# Designing a nanobody against a GNAT family N-acetyltransferase

Target, from Cellulomonadaceae: MSFAEYRPGRARDPLPVVVRAALPADVEALVAVQHAAGRTVDADALGRAIANPDRCVLLAEPRAAAGSTPADRAARGCPVLGWALTHHRTEPADDADPAPPGHYLGGVTVHPDHRRRGVAVALTDARMRWVAARPDHEGAVYYVVNPANRASIALHERWGFREVMRADRLAGVTFTGDVGILMRAEPR

Starting nanobody: QVQLQESGGGLVQAGGSLRLTCALSERIARFYIFGWFRQPPGKEREFVASLSRSGDSTHYTDSVKGRFTISRDNAENTLYLQMNSLKTEDTAVYYCAAEDSRFLISSDDLYYWGQGTQVTVSS

Predicted structure:
């Protein structure tokens, strides 16, 4: 059995959201978003990703009252509407995993109660800008995707992502259906 | 072909125990996070428990903490869910799942799912 397919094209009015960097105090809220979405995540790995300056871990939250800081909001446990991350692959491509080194967009999770309200777009805009600010981006940003995930492919076209190769293993990921797609765009 | 296979479900009285087993193919056994999910009658599938490949990280939904234990036998490529002090609200189809992600990829299309096993808890 698989989860029900996301149904793109049924947009709701966008929420007024702020995208910010996740802090260590946010880890449990991010785990809770994963669980609400019928997924899970390794909390220790997430904490290490948040602490890693070569990665971007972002969350979307409702617009906060004036004067509050991200640290204050993380400590209070403000609602997380969605989150997303990047990773920097430094290993060279080889026959078993032909994905090139570079900056990659990781997964995006939107809390089920807030889907189709522009949260995924806001998180992806922010990650694209983050990569564009990296001195080492070399004109490229990547993501990997299962060909069956048409909603993700359609979403990422907004930033000019195009397919550059297919393989059964890409960037450390093995795909259901034994094929994945490496997608590439210029950071903006 | 068959990559995850649950077994061990059945009918049990409230307060009783069951142990669910998920046989993992050799390929799936090398994945990075494993979990149990359940679908109660008339409801959406929900998270129950997860375990990292290293075994260092576990999580449980609040309603099962202290009663359920997720574990893994690396030699037998088997994931377990020990369910104690069962309640009628634990009645559901239980699914095991795995994701091959070293980098926290959170797409639904990267999860592999078993076929499910029925657990029915009678009062």
């Amino acid at each position: 059995m698989s989860f029900a397919e996301y149904r793109p094209g049924r947009a709701r009015d966008p929420l007024p959201v702020v995208v910010r960097a996740a802090l260590p105090a946010d880890v449990e809220a991010l785990v809770a978003v994963q669980h609400a979405a019928g997924r899970t995540v390794d909390a220790d790995a997430l904490g290490r990703a948040i602490a890693n300056p070569d990665r971007c871990v972002l969350l979307a939250e409702p617009r906060a009252a004036a004067g509050s800081t991200p640290a204050d909001r993380a400590a209070r446990g403000c609602p997380v509407l969605g989150w997303a991350l990047t990773h920097h692959r430094t290993e060279p491509a080889d026959d078993a995993d032909p994905a090139p080194p570079g900056h990659y967009l990781g997964g995006v999770t939107v809390h089920p109660d807030h889907r189709r309200r522009g949260v995924a777009v806001a998180l992806t805009d922010a990650r694209m800008r983050w990569v564009a600010a990296r001195p080492d981006h070399e004109g490229a940003v990547y993501y990997v995707v299962n060909p069956a995930n048409r909603a993700s492919i359609a979403l990422h076209e907004r930033w000019g992502f195009r397919e550059v190769m297919r393989a059964d293993r890409l960037a450390g990921v093995t795909f259901t259906g034994d094929v994945g797609i490496l997608m590439r765009a210029e950071p903006r | 072909q068959v990559q995850l296979q649950e077994s061990g479900g059945g009918l049990v009285q409230a307060g009783g125990s069951l142990r669910l087993t998920c046989a993992l193919s050799e390929r799936i056994a090398r994945f990075y996070i494993f979990g149990w999910f359940r679908q109660p009658p008339g409801k959406e599938r929900e998270f129950v428990a997860s375990l990292s490949r290293s075994g260092d990280s576990t999580h449980y939904t609040d309603s099962v903490k202290g009663r359920f234990t997720i574990s893994r036998d690396n030699a037998e490529n088997t994931l377990y869910l020990q369910m104690n002090s069962l309640k009628t609200e634990d009645t559901a189809v239980y699914y095991c799942a795995a994701e091959d992600s070293r980098f926290l990829i959170s797409s639904d299309d990267l999860y592999y799912w078993g076929q499910g096993t029925q657990v029915t808890v009678s009062s």

Numbering runs sequentially along each chain, not by an antibody scheme. The site includes the target's helical Val31 and His35, its loop from Gly38 to Asp42, strands bearing Trp83, Leu85 and Gly106, and the loop around Val173. All structures and outcomes here are model predictions, not experimental results.

Each design mutates the incumbent, the best nanobody so far, and is compared with it.

## Ser57→Gly

It seems that Ser57→Gly is unfavorable to predicted binding. This CDR2 serine only grazes target Asp42, Ala43 and Asp44, and glycine makes no lasting contact. The pose shifts, perhaps because glycine loosens the loop. The starting nanobody remains the incumbent.

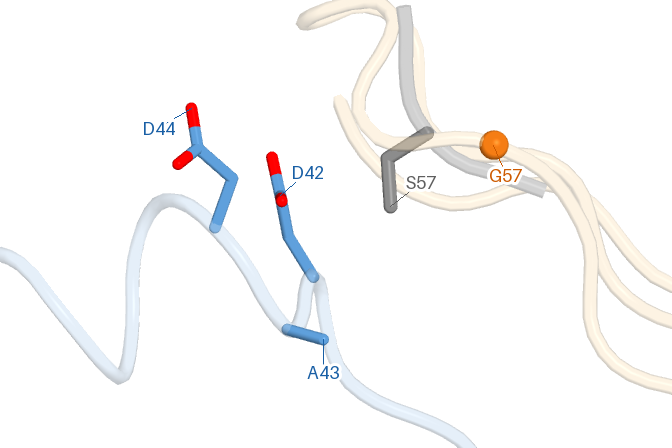
Ser57→Gly beside target Asp42, Ala43 and Asp44, with the old side chain gray, the new one orange and target residues blue. Here and below, any dashes link polar atoms that lie close in one sampled model; some don't hold up in repeat predictions, and the text doesn't count them.

## Leu104→Trp and Asp108→Gln

With Leu104→Trp and Asp108→Gln in CDR3, the target is predicted to find the nanobody a far looser partner. Leucine rests on target Leu85, whereas tryptophan lies against His87, Gly106 and Val173. Glutamine loses aspartate's salt bridge to target Arg39. Either bulk or lost charge could be responsible, and neither mutation is kept.

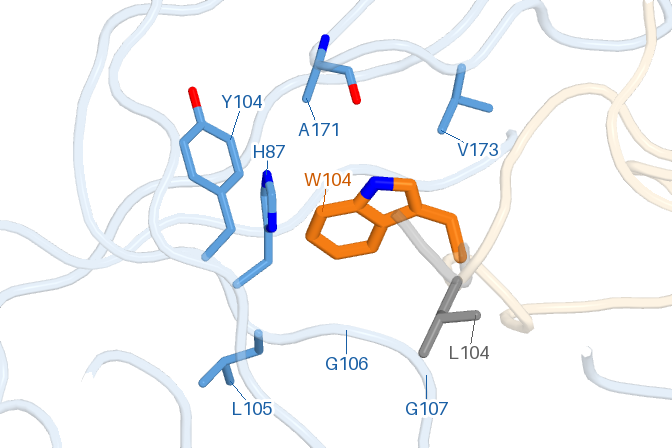
Leu104→Trp near target His87, Gly106 and Val173, with the old binder laid onto the new pose.

## Glu99→Ile and Asp109→Glu

Set against the incumbent, the variant with Glu99→Ile and Asp109→Glu is superior in predicted binding. In CDR3, Glu99 has no stable contact, while isoleucine brushes target Thr40. Residue 109 leaves target Asn149, hydrogen-bonds to Asn146 and Thr176, and packs against Val173 and Phe175. The pose shifts, and framework Phe37 reaches target Thr40. Glutamate's longer reach may help, though the mutations cannot be separated. Both are carried forward.

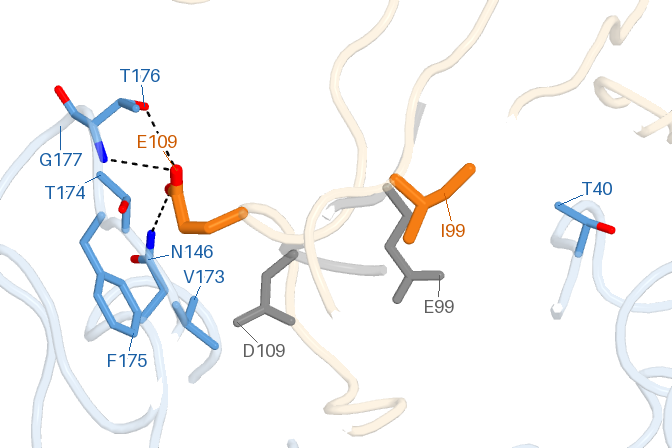
Asp109→Glu and Glu99→Ile with target Thr40, Asn146 and Val173 to Gly177, the old binder laid onto the new pose.

## Ser50→Tyr

The Ser50→Tyr variant shows greatly reduced predicted binding. The small CDR2 serine packs against target Thr40 and hydrogen-bonds to it. Tyrosine touches His35, Thr40 and the Val41 backbone, but the nanobody's His59 loses contacts with target Glu28 and Val31. The ring probably crowds a snug spot, and serine stays.

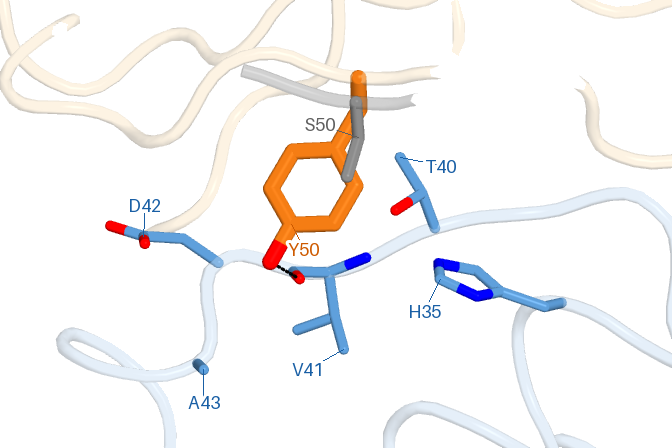
Ser50→Tyr among target His35, Thr40 and Val41.

## Arg30→Ile and Glu109→Pro

Arg30→Ile with Glu109→Pro appears unfavorable to modelled binding. Position 30, in CDR1, makes no stable contact either way. Proline gives up all of glutamate's contacts and the pose shifts, making it the likelier cause. The pair is dropped.

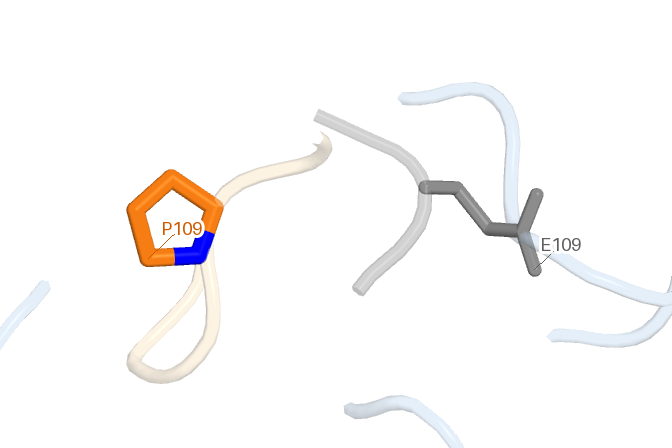
Glu109→Pro, with the old binder laid onto the new pose and no target residue close enough to draw.

## Ile105→Met and Ser107→Phe

If Ile105→Met and Ser107→Phe are engineered into CDR3, the target is expected to find a tighter partner. Residue 105 moves from target His87 and Val173 onto Gly106. Ser107 only skims target Val173, whereas phenylalanine packs against both Val144 and Val173, plausibly burying more nonpolar surface. The nanobody's Asp108 also reaches target Ser2 and Ala4, although Glu109 loses its bonds to Thr176. The pair shares the credit and enters the incumbent.

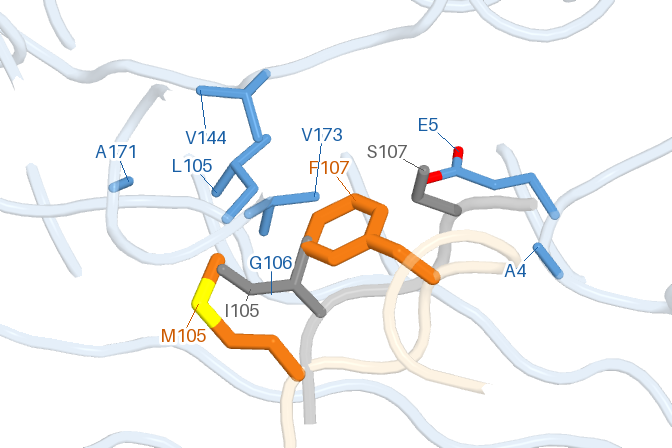
Ile105→Met and Ser107→Phe near target Gly106, Val144 and Val173.

## Tyr32→Phe

The Tyr32→Phe variant is indistinguishable from the incumbent in predicted binding. This CDR1 tyrosine scarcely meets target Asp42 and phenylalanine has no steady contact, so the hydroxyl seems dispensable. The nanobody's Asp108 loses target Ser2 and Ala4 at no evident cost. Tyrosine is retained.

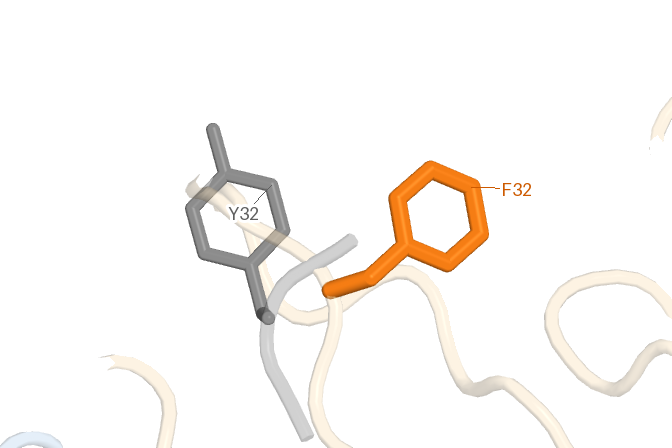
Tyr32→Phe, with no target residue close enough to draw.

## Ser106→Asn and Tyr111→Asp

The variant with Ser106→Asn and Tyr111→Asp shows reduced computed binding. In CDR3, asparagine trades serine's hydrogen bond to target Arg39 for contacts with Phe3 and Val173. Tyr111 lies against target Arg39 and bonds to the Thr40 backbone; aspartate does neither, despite a charge complementary to arginine. Losing the ring may be the main cost. Neither mutation is kept.

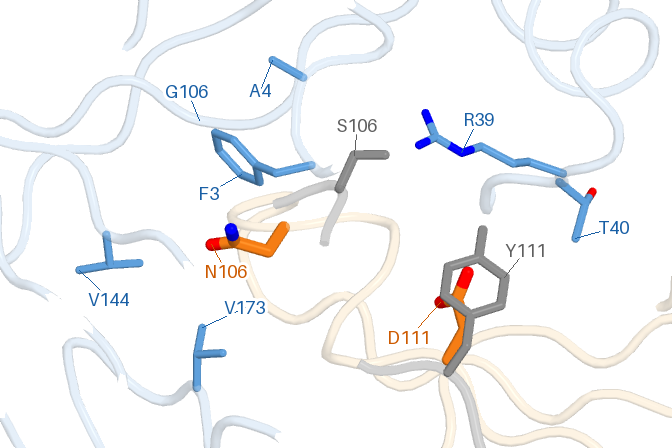
Ser106→Asn and Tyr111→Asp near target Phe3, Arg39, Thr40 and Val173.

## Tyr32→Ile and Ser50→Thr

Tyr32→Ile with Ser50→Thr seems strongly unfavorable to predicted binding. Isoleucine packs against target Asp42, and threonine, like serine, touches Thr40. However, framework Phe47 loses target Thr40, and His59 loses packing with target Glu28 and Val31. The echo of Ser50→Tyr suggests little room at position 50, though isoleucine may contribute. The incumbent stands.

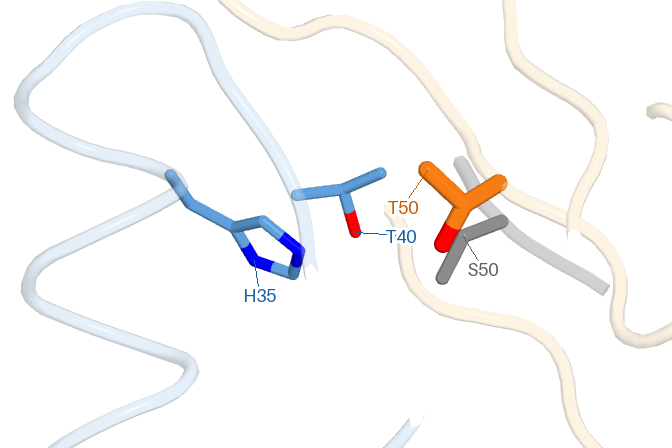
Ser50→Thr beside target His35 and Thr40.

## His59→Ile and Glu109→His

Given His59→Ile and Glu109→His, the nanobody is predicted to be a much looser partner. In CDR2, His59 hydrogen-bonds to target Glu28 and packs against Val31 and His35; isoleucine keeps only His35. Histidine at 109 still touches target Val173 and Phe175 but loses the bond to Asn146. Either polar loss could matter, and both mutations are discarded.

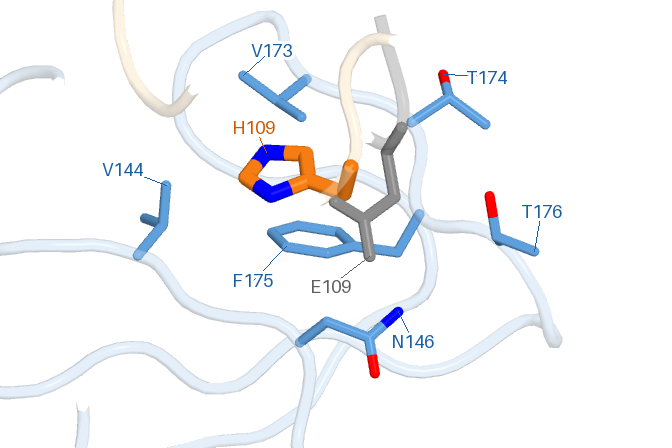
Glu109→His near target Asn146, Val173 and Phe175.

## Ile33→Asn

Against the incumbent, Ile33→Asn is far inferior in modelled binding. This CDR1 isoleucine covers target Thr40, Val41 and Asp42. Asparagine bonds to the Val41 backbone but packs only against Asp42. The hydrogen bond apparently cannot repay the lost nonpolar packing, so isoleucine stays.

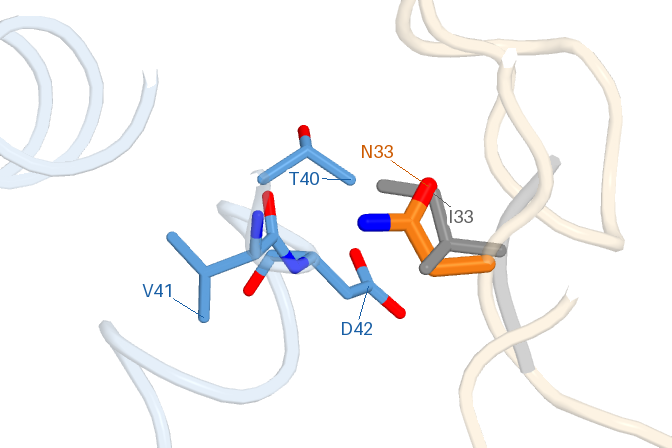
Ile33→Asn against target Thr40, Val41 and Asp42.

## Tyr32→Phe and Asp108→Phe

The variant with Tyr32→Phe and Asp108→Phe shows reduced predicted binding. Phe32 again makes no steady contact, and since it is neutral alone, position 108 is the likely cause. That residue leaves target Ser2 and Ala4 for Val145 and Ser152, the pose shifts, and the nanobody's Phe103 loses target Arg55 and His87. The pair is dropped.

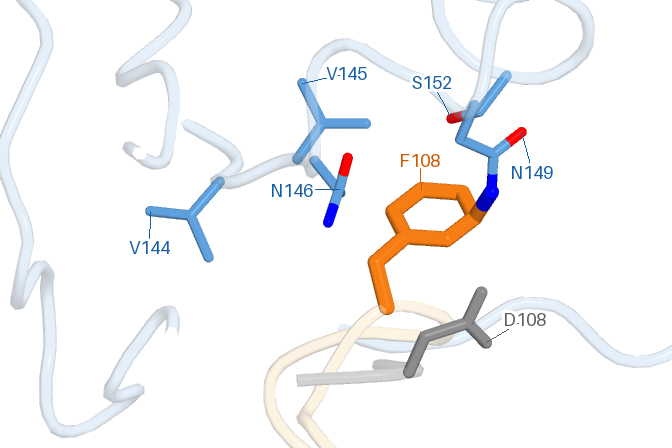
Asp108→Phe near target Val145 and Ser152, with the old binder laid onto the new pose.

## Ile99→Leu and Asp108→Ser

Ile99→Leu with Asp108→Ser appears unfavorable to computed binding. Leucine loses isoleucine's light touch on target Thr40, and serine loses aspartate's contacts with Ser2 and Ala4. The pose shifts and Glu109 slips off target Val173. The contacts do not single out either mutation, and neither is kept.

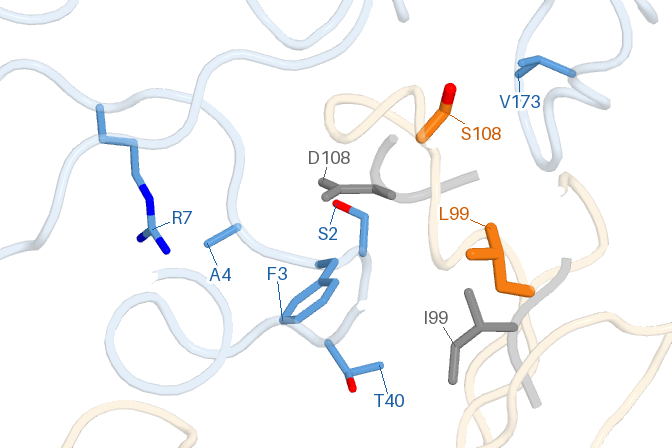
Asp108→Ser and Ile99→Leu with target Ser2, Ala4, Thr40 and Val173.

## Ser106→Leu

If Ser106→Leu is introduced, the target is predicted to find a tighter partner. Serine's hydrogen bond to target Arg39 gives way to packing against Trp83, Gly107 and Val108, plus a backbone-to-backbone bond with target Gly106. Nearby, the nanobody's Leu104 bonds to target Arg55 through its backbone, and Phe107 settles on target Gly106 and Gly107. Leucine probably fills a hydrophobic space and seats CDR3 against the strand. It joins the incumbent.

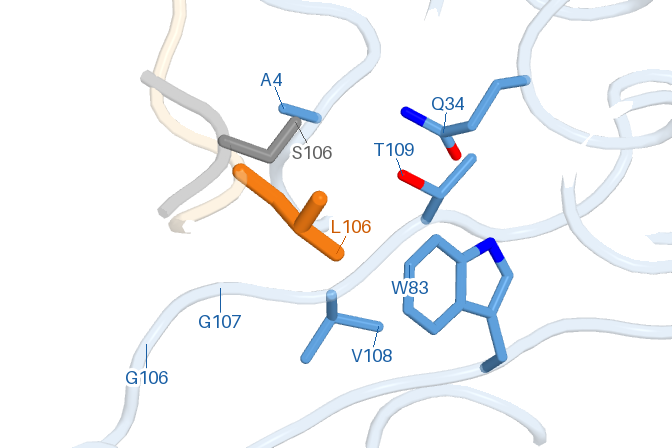
Ser106→Leu near target Trp83, Gly106, Gly107 and Val108.

## Leu106→Ala and Asp108→Thr

Set against the incumbent, the variant with Leu106→Ala and Asp108→Thr is inferior in predicted binding. Alanine loses all of leucine's contacts, consistent with a need for nonpolar bulk. Threonine forfeits aspartate's hydrogen bonds to target Ser2 and Phe3 and its salt bridge to Arg39, so both mutations may contribute. Neither is kept.

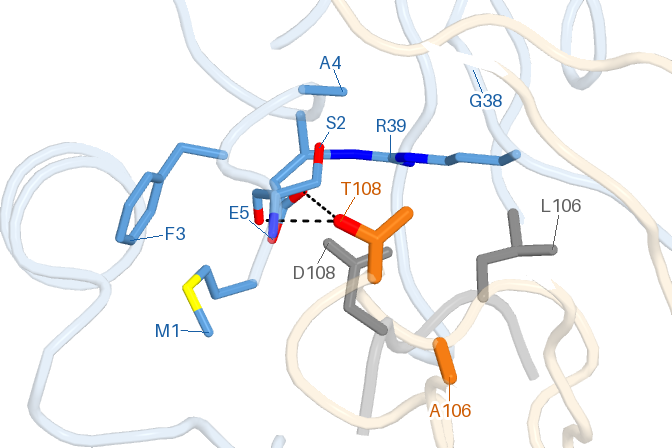
Leu106→Ala and Asp108→Thr near target Ser2, Phe3 and Arg39.

## The resulting nanobody

The best design carries Glu99→Ile, Ile105→Met, Ser106→Leu, Ser107→Phe and Asp109→Glu, all in CDR3. It is predicted to bind far better than the starting nanobody, with a confidently modelled interface.

Final sequence: QVQLQESGGGLVQAGGSLRLTCALSERIARFYIFGWFRQPPGKEREFVASLSRSGDSTHYTDSVKGRFTISRDNAENTLYLQMNSLKTEDTAVYYCAAIDSRFLMLFDELYYWGQGTQVTVSS

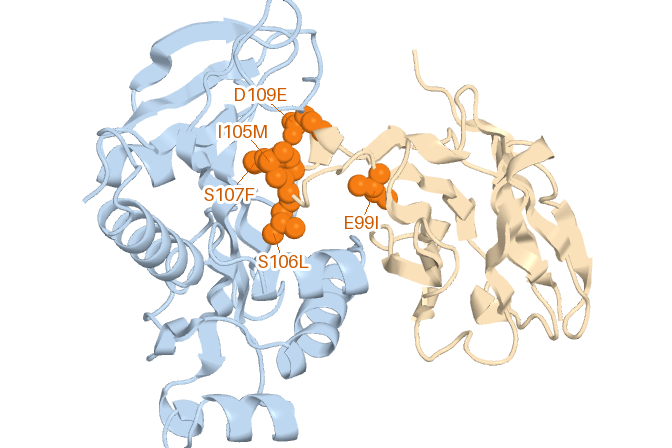
The final complex, with the target pale blue, the nanobody pale orange and side chains that differ from the start as orange spheres.

## What this target wants

The predictions favor a hydrophobic CDR3 stretch from Phe103 to Phe107, with leucine at 106 against target Trp83 and Val108 and phenylalanine at 107 against Val144 and Val173. Acidic residues follow it: Asp108 pairs with target Arg39, and Glu109 lies against Val173 and Phe175. Every design replacing either is predicted to bind less well, though each also carries another mutation.

Around target Thr40, the predictions favor nonpolar Ile33, small Ser50 and aromatic Tyr111, supported by framework Phe37 and Phe47, while His59 supplies a hydrogen bond to target Glu28. They argue against a polar residue at 33, bulk at 50, glycine at 57 and, less certainly, tryptophan at 104 or proline at 109. New contacts seem to help little when they displace those already holding the interface together.